Engineer: The target is peptide methionine sulfoxide reductase MsrA.

Target sequence: MKLDYVIVAGGCFWGLEDLLRSLDGVTSTKVGYSGGDFDDPTYADIITGKTGHAEAVRVEYDQDEISLEEILHYFFKIHDPTTKNRQGNDVGTSYRSAAFYRDDAQKAIIENVIDEVNEIGRFENEVVTTVTLETEFYDAEAYHQNYLQRNPSGYSCHFERD

Starting minibinder sequence: GLEEEIKKVEAEYRKFKEYAEKEGKSEEEVESAMLHFPYYFVLKVEPFFEDKKELKEAQKKFIEFQNQ

Structure prediction before any mutation:
């Protein structure tokens, strides 16, 4: 087992977490807030849109079973990465499409996958996912973790495309 | 208790509304938040309920509060 992780965002983190967790080789998921400059945010702070944070998922995976590239391609299948600061009915900077890198190698992989997604032509418009250096990841409150496992009929805007 | 948690979520909603007004947030952004607040409300108060019908009734009251 050779663990690594990636932090991605793309709409409400309930649906995003649920689908990402389903990938073979993903060992754990955690939902939280990242990419803003507001310390120790609560969910109520996030809803205001004042924090600059995205609702994000930290995806831990076994590199022997799944690659970063495979996770990212799936990520781009399960949300619309072409709508700035929006995912379906979820509007605001906290619902933006984003990927966070730790080093230049990760950044290059993310950017290459974005190029491939644009070349595939799955979407009518270009990918607008922000690609930024990882900062603090603030764990969301315990009641947000694994939400759709506990509430299978709960709110989600996520689905696997084509 | 239950009453205290309800008042906390109501206060958080009022704080959002005041902030959204001051910042001139779009109707779509406000509608997005109003969609999410009832789910958040349920997460905060559900430990105080054993009956799903009573929980749904509490959520309906919160939605009515949002629309005042």
């Amino acid at each position: 087992m050779k663990l690594d992780y990636v932090i991605v965002a793309g709409g409400c983190f309930w649906g995003l977490e649920d689908l990402l967790r389903s990938l073979d080789g993903v060992t754990s998921t955690k939902v939280g807030y990242s990419g803003g400059d507001f310390d120790d945010p609560t969910y109520a702070d996030i809803i205001t849109g004042k924090t600059g944070h995205a609702e994000a998922v930290r995806v831990e995976y076994d590199q022997d079973e799944i690659s970063l590239e495979e996770i990212l391609h799936y990520f781009f299948k399960i949300h619309d990465p072409t709508t700035k600061n929006r995912q379906g009915n979820d509007v605001g900077t906290s619902y933006r499409s984003a990927a966070f890198y730790r080093d230049d190698a990760q950044k290059a992989i993310i950017e290459n996958v974005i190029d491939e997604v644009n070349e595939i032509g799955r979407f009518e418009n270009e990918v607008v996912t922000t690609v930024t250096l990882e900062t603090e990841f603030y764990d969301a409150e315990a009641y947000h973790q694994n939400y759709l496992q506990r509430n299978p009929s709960g709110y989600s805007c996520h689905f696997e495309r084509d | 208790g239950l009453e205290e948690e309800i008042k906390k979520v109501e206060a958080e909603y009022r704080k959002f509304k005041e902030y959204a007004e001051k910042e001139g947030k779009s109707e779509e952004e406000v509608e997005s938040a109003m969609l999410h607040f009832p789910y958040y409300f349920v997460l905060k108060v559900e430990p105080f309920f054993e009956d799903k019908k009573e929980l749904k009734e509490a959520q309906k009251k919160f939605i009515e509060f949002q629309n005042q």

Analyst: All structures and binding effects discussed here are predicted by computation, not measured at the bench.

Engineer: The first step makes Glu29Arg, Leu35Ile and Lys44Glu in the binder's second helix. What happens?

Analyst: It scores far below the starting design, which remains the incumbent. Originally, binder Glu29 rests against target Val91 and Gly92, Leu35 against target Tyr155, and Lys44 against target Tyr143. The variant cannot be placed reliably on the target, and the effects of the two charge reversals and the altered branching cannot be separated.

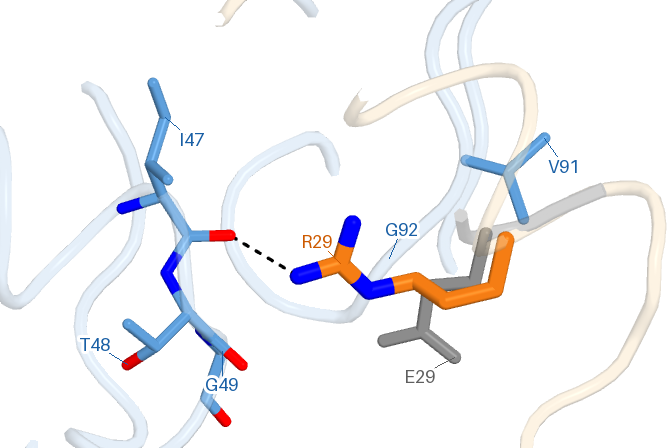
Glu29Arg is shown with the old side chain in gray, the new one in orange, and target residues including Val91 and Gly92 in blue. Here and below, any dashes link polar atoms that lie close in one sampled model; a bond that most other predictions lack is treated as absent in the text.

Engineer: What about Glu29Lys with Tyr40Val, in the same helix?

Analyst: The predicted loss is large. In the incumbent, binder Tyr40 lies against target Tyr43, while the variant has no dependable binding geometry. Valine may be too short to substitute for the ring, though the positive charge at binder position 29 could also be responsible.

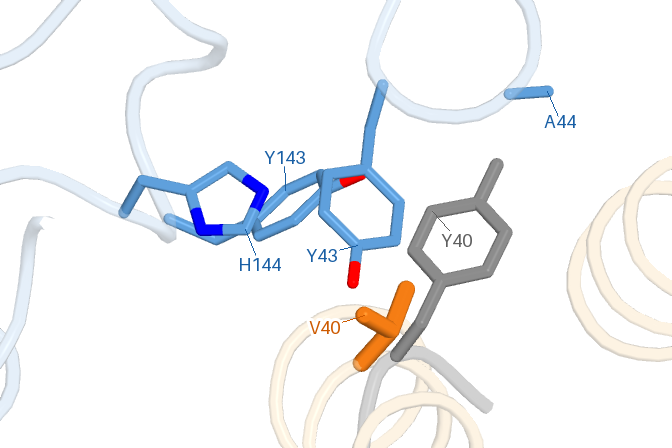
Tyr40Val is shown with target Tyr43, Ala44, Tyr143 and His144.

Engineer: How do Phe16Arg and Tyr19Ser fare in the first helix?

Analyst: They are predicted to weaken binding greatly. Binder Phe16 covers target Ile47 and Thr48, and binder Tyr19 meets target Thr48 and Lys50. With both rings replaced by polar groups, no convincing complex emerges, which suggests that at least one provides useful cover for this patch.

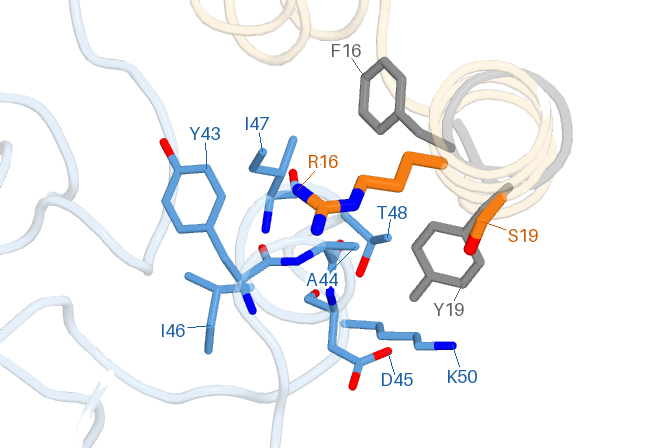
Phe16Arg and Tyr19Ser are overlaid on the earlier design's pose, near target Ile47, Thr48 and Lys50.

Engineer: And Glu12Lys in the first helix, with Lys25Met in the loop after it?

Analyst: That pair scores below the incumbent. Binder position 12 still touches target Ala44, and position 25 still only grazes the target. Binder His36 gains contact with target Ile47, while binder Glu29 loses target Val91. These shifts do not clearly explain the loss.

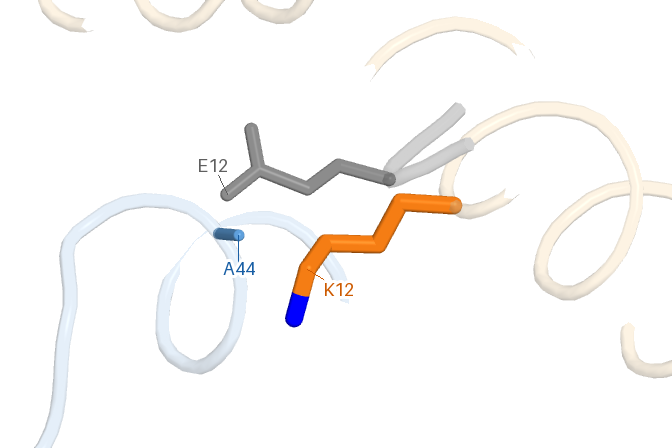
Glu12Lys is shown beside target Ala44.

Engineer: What comes of Lys25Leu in the loop and Tyr39Ile in the second helix?

Analyst: A predicted gain, and both enter the incumbent. Binder Leu25 only brushes target Thr48, while Ile39 keeps the tyrosine's partners, target Trp14 and Tyr155. Binder His36 now reaches target Ile47, and binder Leu43 reaches target Tyr43. Binder Glu12, Glu29 and His36 lose hold of target Ala44, Val91 and Cys12, respectively. The compact isoleucine may let the helix settle against the target's aromatic rings, but this step does not isolate it.

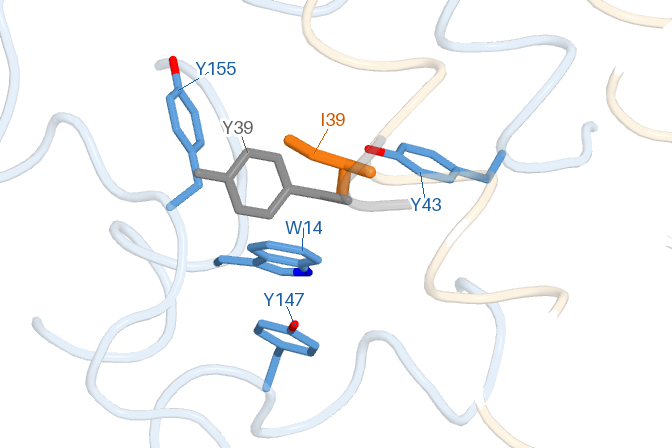
Tyr39Ile is shown among target Trp14, Tyr43, Tyr147 and Tyr155.

Engineer: What does Leu35Phe do alone, one turn earlier in that helix?

Analyst: It is predicted to strengthen binding and is carried forward. Both side chains lie against target Tyr155, so the partner is unchanged. A flat aromatic ring plausibly offers that tyrosine a better matching surface than leucine does.

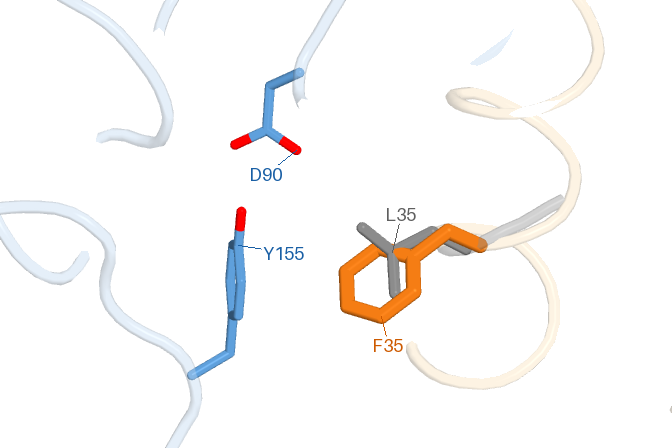
Leu35Phe is shown with target Asp90 and Tyr155.

Engineer: And Ala33Phe, also in the second helix?

Analyst: It scores far below the incumbent. The alanine hardly reaches target Ile47, whereas the phenylalanine presses against it. Binder His36 gains hydrogen bonds to target Tyr43 and Tyr95, but binder Tyr40 loses target Ile47, and binder Leu43 loses target Trp14 and Tyr147. The added bulk may shift the helix and spoil the fit farther along.

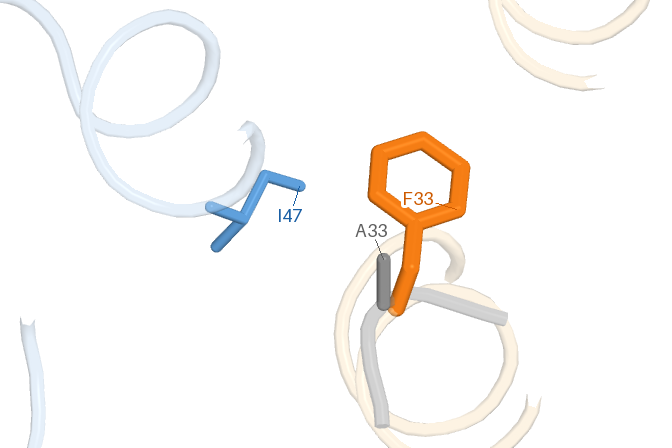
Ala33Phe is shown beside target Ile47.

Engineer: What happens with Ser32Tyr and Ala33Val together?

Analyst: There is a large predicted loss. Binder Ser32 nestles against target Asp90 and Val91 and forms a hydrogen bond to the Val91 backbone. The variant has no trustworthy placement. A backbone bond from so short a side chain implies a close approach, probably too close for tyrosine, although the valine may contribute.

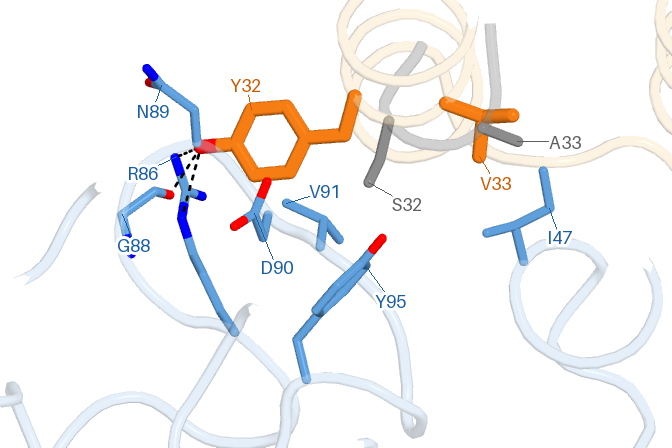
Ser32Tyr and Ala33Val are shown with target residues including Ile47, Asp90 and Val91.

Engineer: Suppose Ser32Tyr is paired with Phe16Leu instead?

Analyst: This also scores far below the incumbent, again without a reliable bound arrangement. It removes the serine that bonds to target Val91 and the ring that rests on target Thr48. The shared tyrosine is a natural suspect, but neither step tests it alone.

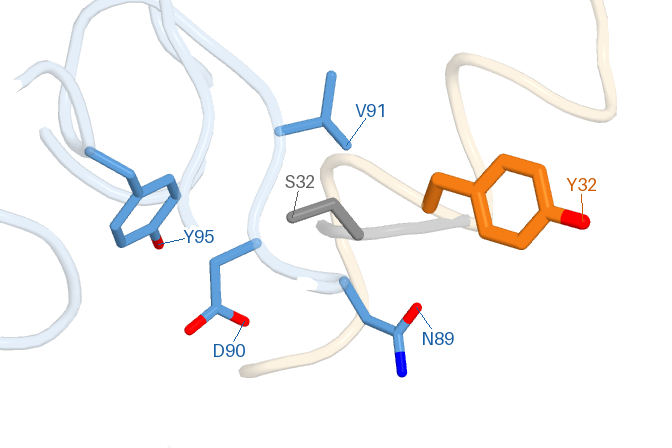
Ser32Tyr is overlaid on the earlier design's pose, near target Asn89, Asp90, Val91 and Tyr95.

Engineer: What does Ile39Tyr, restoring the original residue, do?

Analyst: It is predicted to weaken binding, so Ile39 stays. In this incumbent the isoleucine contacts target Trp14. Tyrosine reaches target Tyr155 as well, and binder His36 gains a hydrogen bond to target Tyr95, yet binder Leu43 loses target Tyr43. This reversal isolates a preference for isoleucine, perhaps because it leaves Leu43 room to seat.

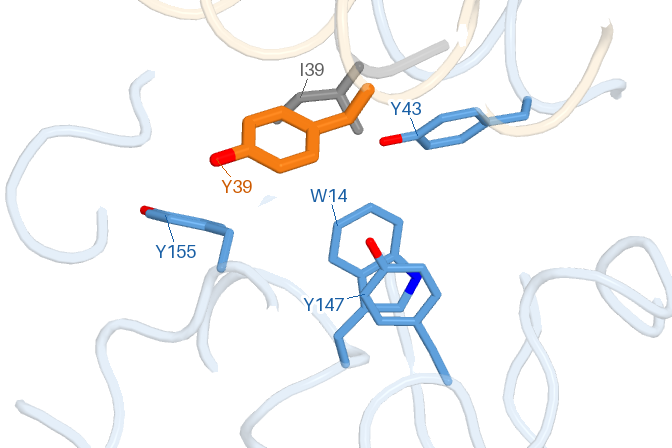
Ile39Tyr is shown among target Trp14, Tyr43, Tyr147 and Tyr155.

Engineer: How about Tyr19Arg in the first helix with Leu43Ile in the second?

Analyst: The pair scores below the incumbent. Binder position 19 trades contact with target Lys50 for a hydrogen bond to the backbone of target Thr48. Binder Leu43 sits among target Trp14, Tyr43, Tyr143 and Tyr147; isoleucine gives up Trp14 and Tyr147 and picks up target His144. Branching nearer the backbone may suit this aromatic cluster less well, though the arginine could share the blame.

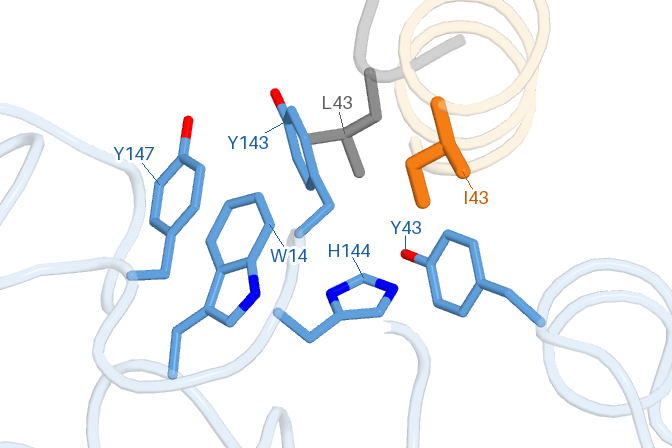
Leu43Ile is shown with target Trp14, Tyr43, Tyr143, His144 and Tyr147.

Engineer: What is the effect of Phe16Asn by itself?

Analyst: A large predicted loss. Asparagine still touches target Thr48, and binder Tyr19 gains target Thr48 and Gly49, but binder Leu43 loses target Tyr43. A small polar amide probably cannot bury this surface as the phenyl ring does, even with the same partner.

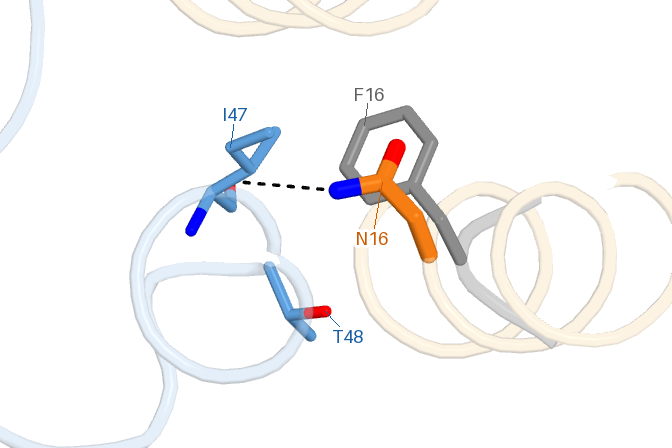
Phe16Asn is shown beside target Ile47 and Thr48.

Engineer: And Glu12Leu with Tyr19Gln, both in the first helix?

Analyst: They are predicted to weaken binding sharply. Binder Leu12 keeps target Ala44 and adds Ile47, but Gln19 loses target Lys50 and finds no lasting partner. Among other shifts, binder Phe16 leaves target Thr48 and binder His36 leaves target Ile47. Either replacement could be unsettling the fit along this stretch.

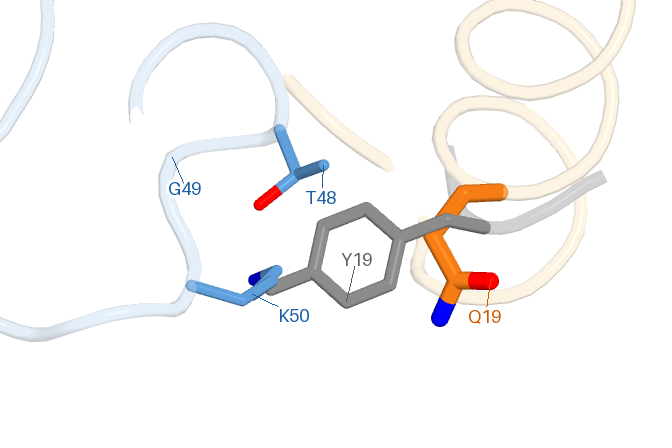
Tyr19Gln is shown with target Thr48, Gly49 and Lys50.

Engineer: How does Leu43Ser fare on its own?

Analyst: It scores far below the incumbent. Serine retains target Tyr143 but loses target Trp14, Tyr43 and Tyr147, and binder His36 slips off target Tyr95. The likely cause is that a small polar side chain leaves the aromatic cluster unfilled.

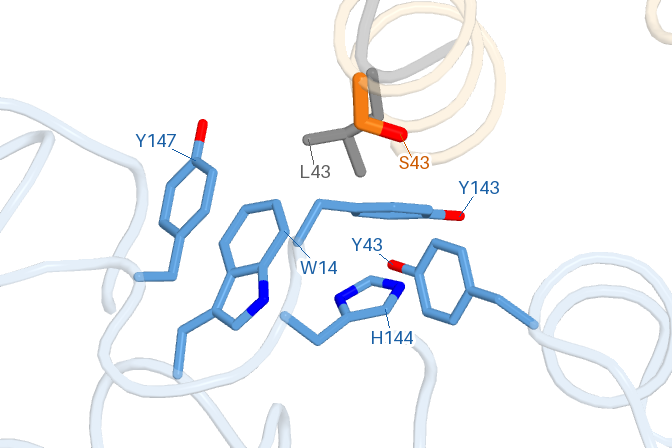
Leu43Ser is shown with target Trp14, Tyr43, Tyr143, His144 and Tyr147.

Engineer: What about Glu10Gln in the first helix, with Glu31Lys and Pro38Ala in the second?

Analyst: The combination scores above the incumbent, and all three are kept. None of these positions holds a steady contact with the target before or after, but binder His36 gains packing against target Asp90, and binder Ile39 against target Tyr155. Proline interrupts a helix's backbone hydrogen bonds, so alanine may steady the main binding helix. The two charge changes could matter too.

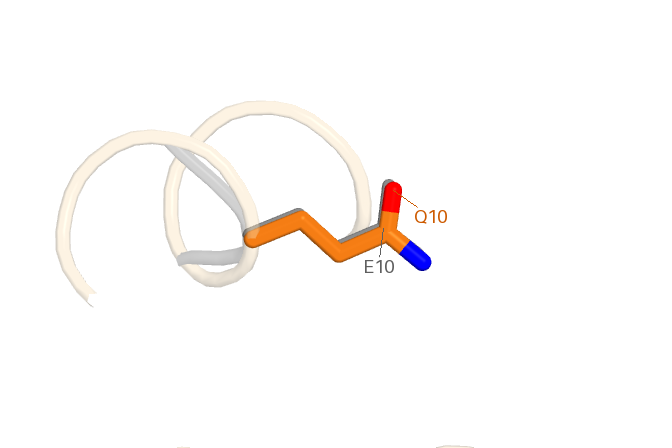
Glu10Gln is shown with no target residue near enough to draw.

Engineer: What follows from Phe16Arg and Ala33Ile?

Analyst: A large loss is predicted. Binder Arg16 keeps target Thr48, adds Ala44 and forms a salt bridge with target Asp45, but it also approaches the positive target Lys50. Binder Ile33 presses on target Ile47 and Thr48, where alanine scarcely reached. Binder Ser32 and His36 both lose packing against target Asp90, and binder Ile39 loses target Tyr155. Repulsion, crowding or the missing ring may outweigh the new salt bridge.

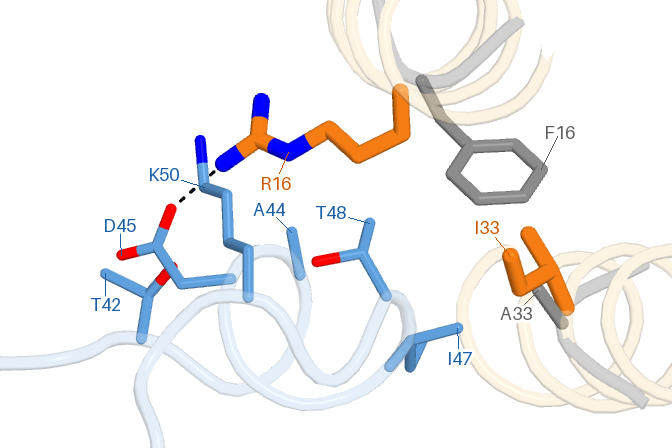
Phe16Arg and Ala33Ile are shown with target residues including Asp45, Ile47, Thr48 and Lys50.

Engineer: And Glu21Ala in the first helix with Ile63Leu in the third?

Analyst: Predicted binding is essentially unchanged, and the incumbent stays. Neither position engages the target consistently in either form, which fits the neutral result.

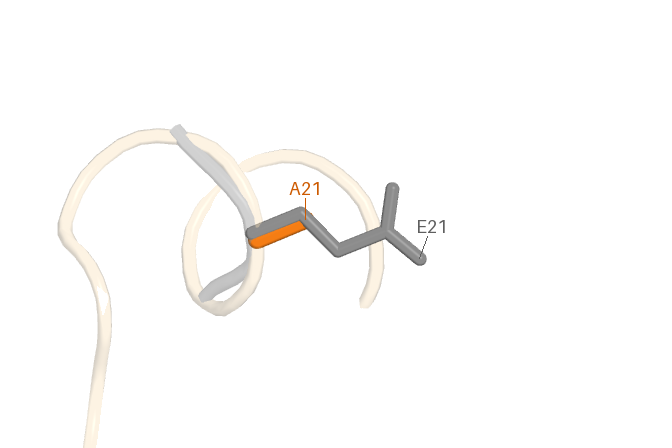
Glu21Ala is shown with no target residue close enough to include.

Engineer: What does Tyr40Ile do in the second helix?

Analyst: It is predicted to weaken binding greatly. Binder Tyr40 spans target Tyr43, Ala44 and Ile47. Isoleucine keeps Tyr43 but exchanges the others for target Trp14 and Tyr143, while binder Leu43 loses target Tyr43. Hydrophobicity alone seems insufficient here; the ring's reach and shape probably matter.

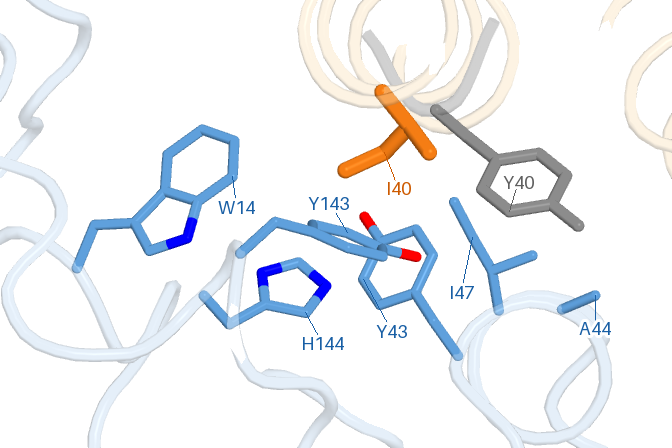
Tyr40Ile is shown with target residues including Trp14, Tyr43, Ala44, Ile47 and Tyr143.

Engineer: How do Ser32Phe and His36Asn fare in that helix?

Analyst: They score far below the incumbent. Binder His36 lies against target Ile47, Asp90 and Tyr95 and hydrogen bonds to Asp90, next to the bond from binder Ser32 to target Val91. The variant yields no credible complex. Phenylalanine cannot make the serine's bond, and asparagine lacks the histidine's ring, so either could disrupt this polar anchor.

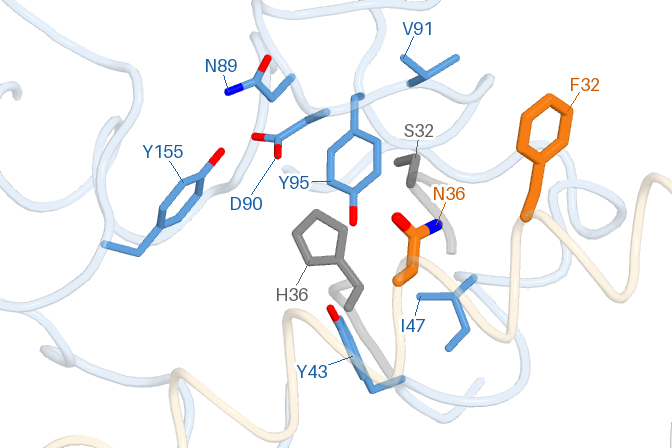
His36Asn and Ser32Phe are shown with target residues including Ile47, Asp90, Val91 and Tyr95.

Engineer: Which design is best overall?

Analyst: The one carrying Glu10Gln, Lys25Leu, Glu31Lys, Leu35Phe, Pro38Ala and Tyr39Ile. It scores far above the start, and its interface is predicted with confidence.

Final sequence: GLEEEIKKVQAEYRKFKEYAEKEGLSEEEVKSAMFHFAIYFVLKVEPFFEDKKELKEAQKKFIEFQNQ

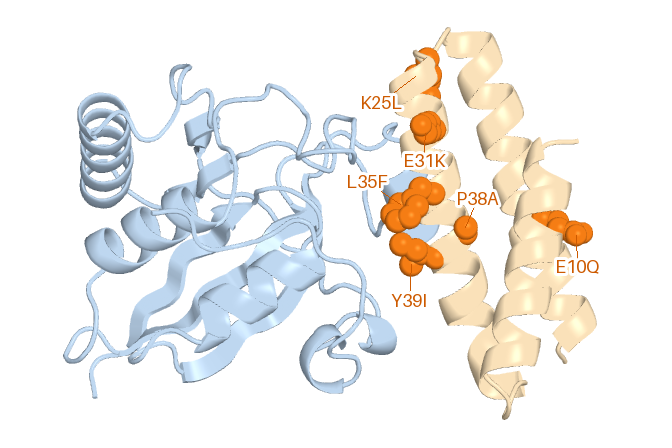
The final complex is shown with the target in pale blue, the binder in pale orange, and side chains that differ from the start as orange spheres.

Engineer: What does this target want from a binder?

Analyst: The predictions favor a second helix whose hydrophobic side chains match the target in shape. That means phenylalanine at 35 against target Tyr155, isoleucine at 39 against target Trp14 and Tyr155, tyrosine at 40 across target Tyr43, Ala44 and Ile47, and leucine at 43 in the aromatic cluster. From the first helix, they favor a phenyl ring at 16 over target Thr48.

The best model also keeps hydrogen bonds from binder Ser32 to the target Val91 backbone and from binder His36 to target Asp90, with binder Tyr19 against target Lys50, although these positions change only in combinations. Binder Glu28 forms a salt bridge with target Arg86 and binder Phe37 meets target Ile47, both untested. Alanine in place of proline at 38 may help indirectly.

The predictions disfavor small polar residues at binder positions 16 and 43, isoleucine at 40, and bulk at 33 and probably 32. An added contact appears to be worth little when it displaces the packing already there.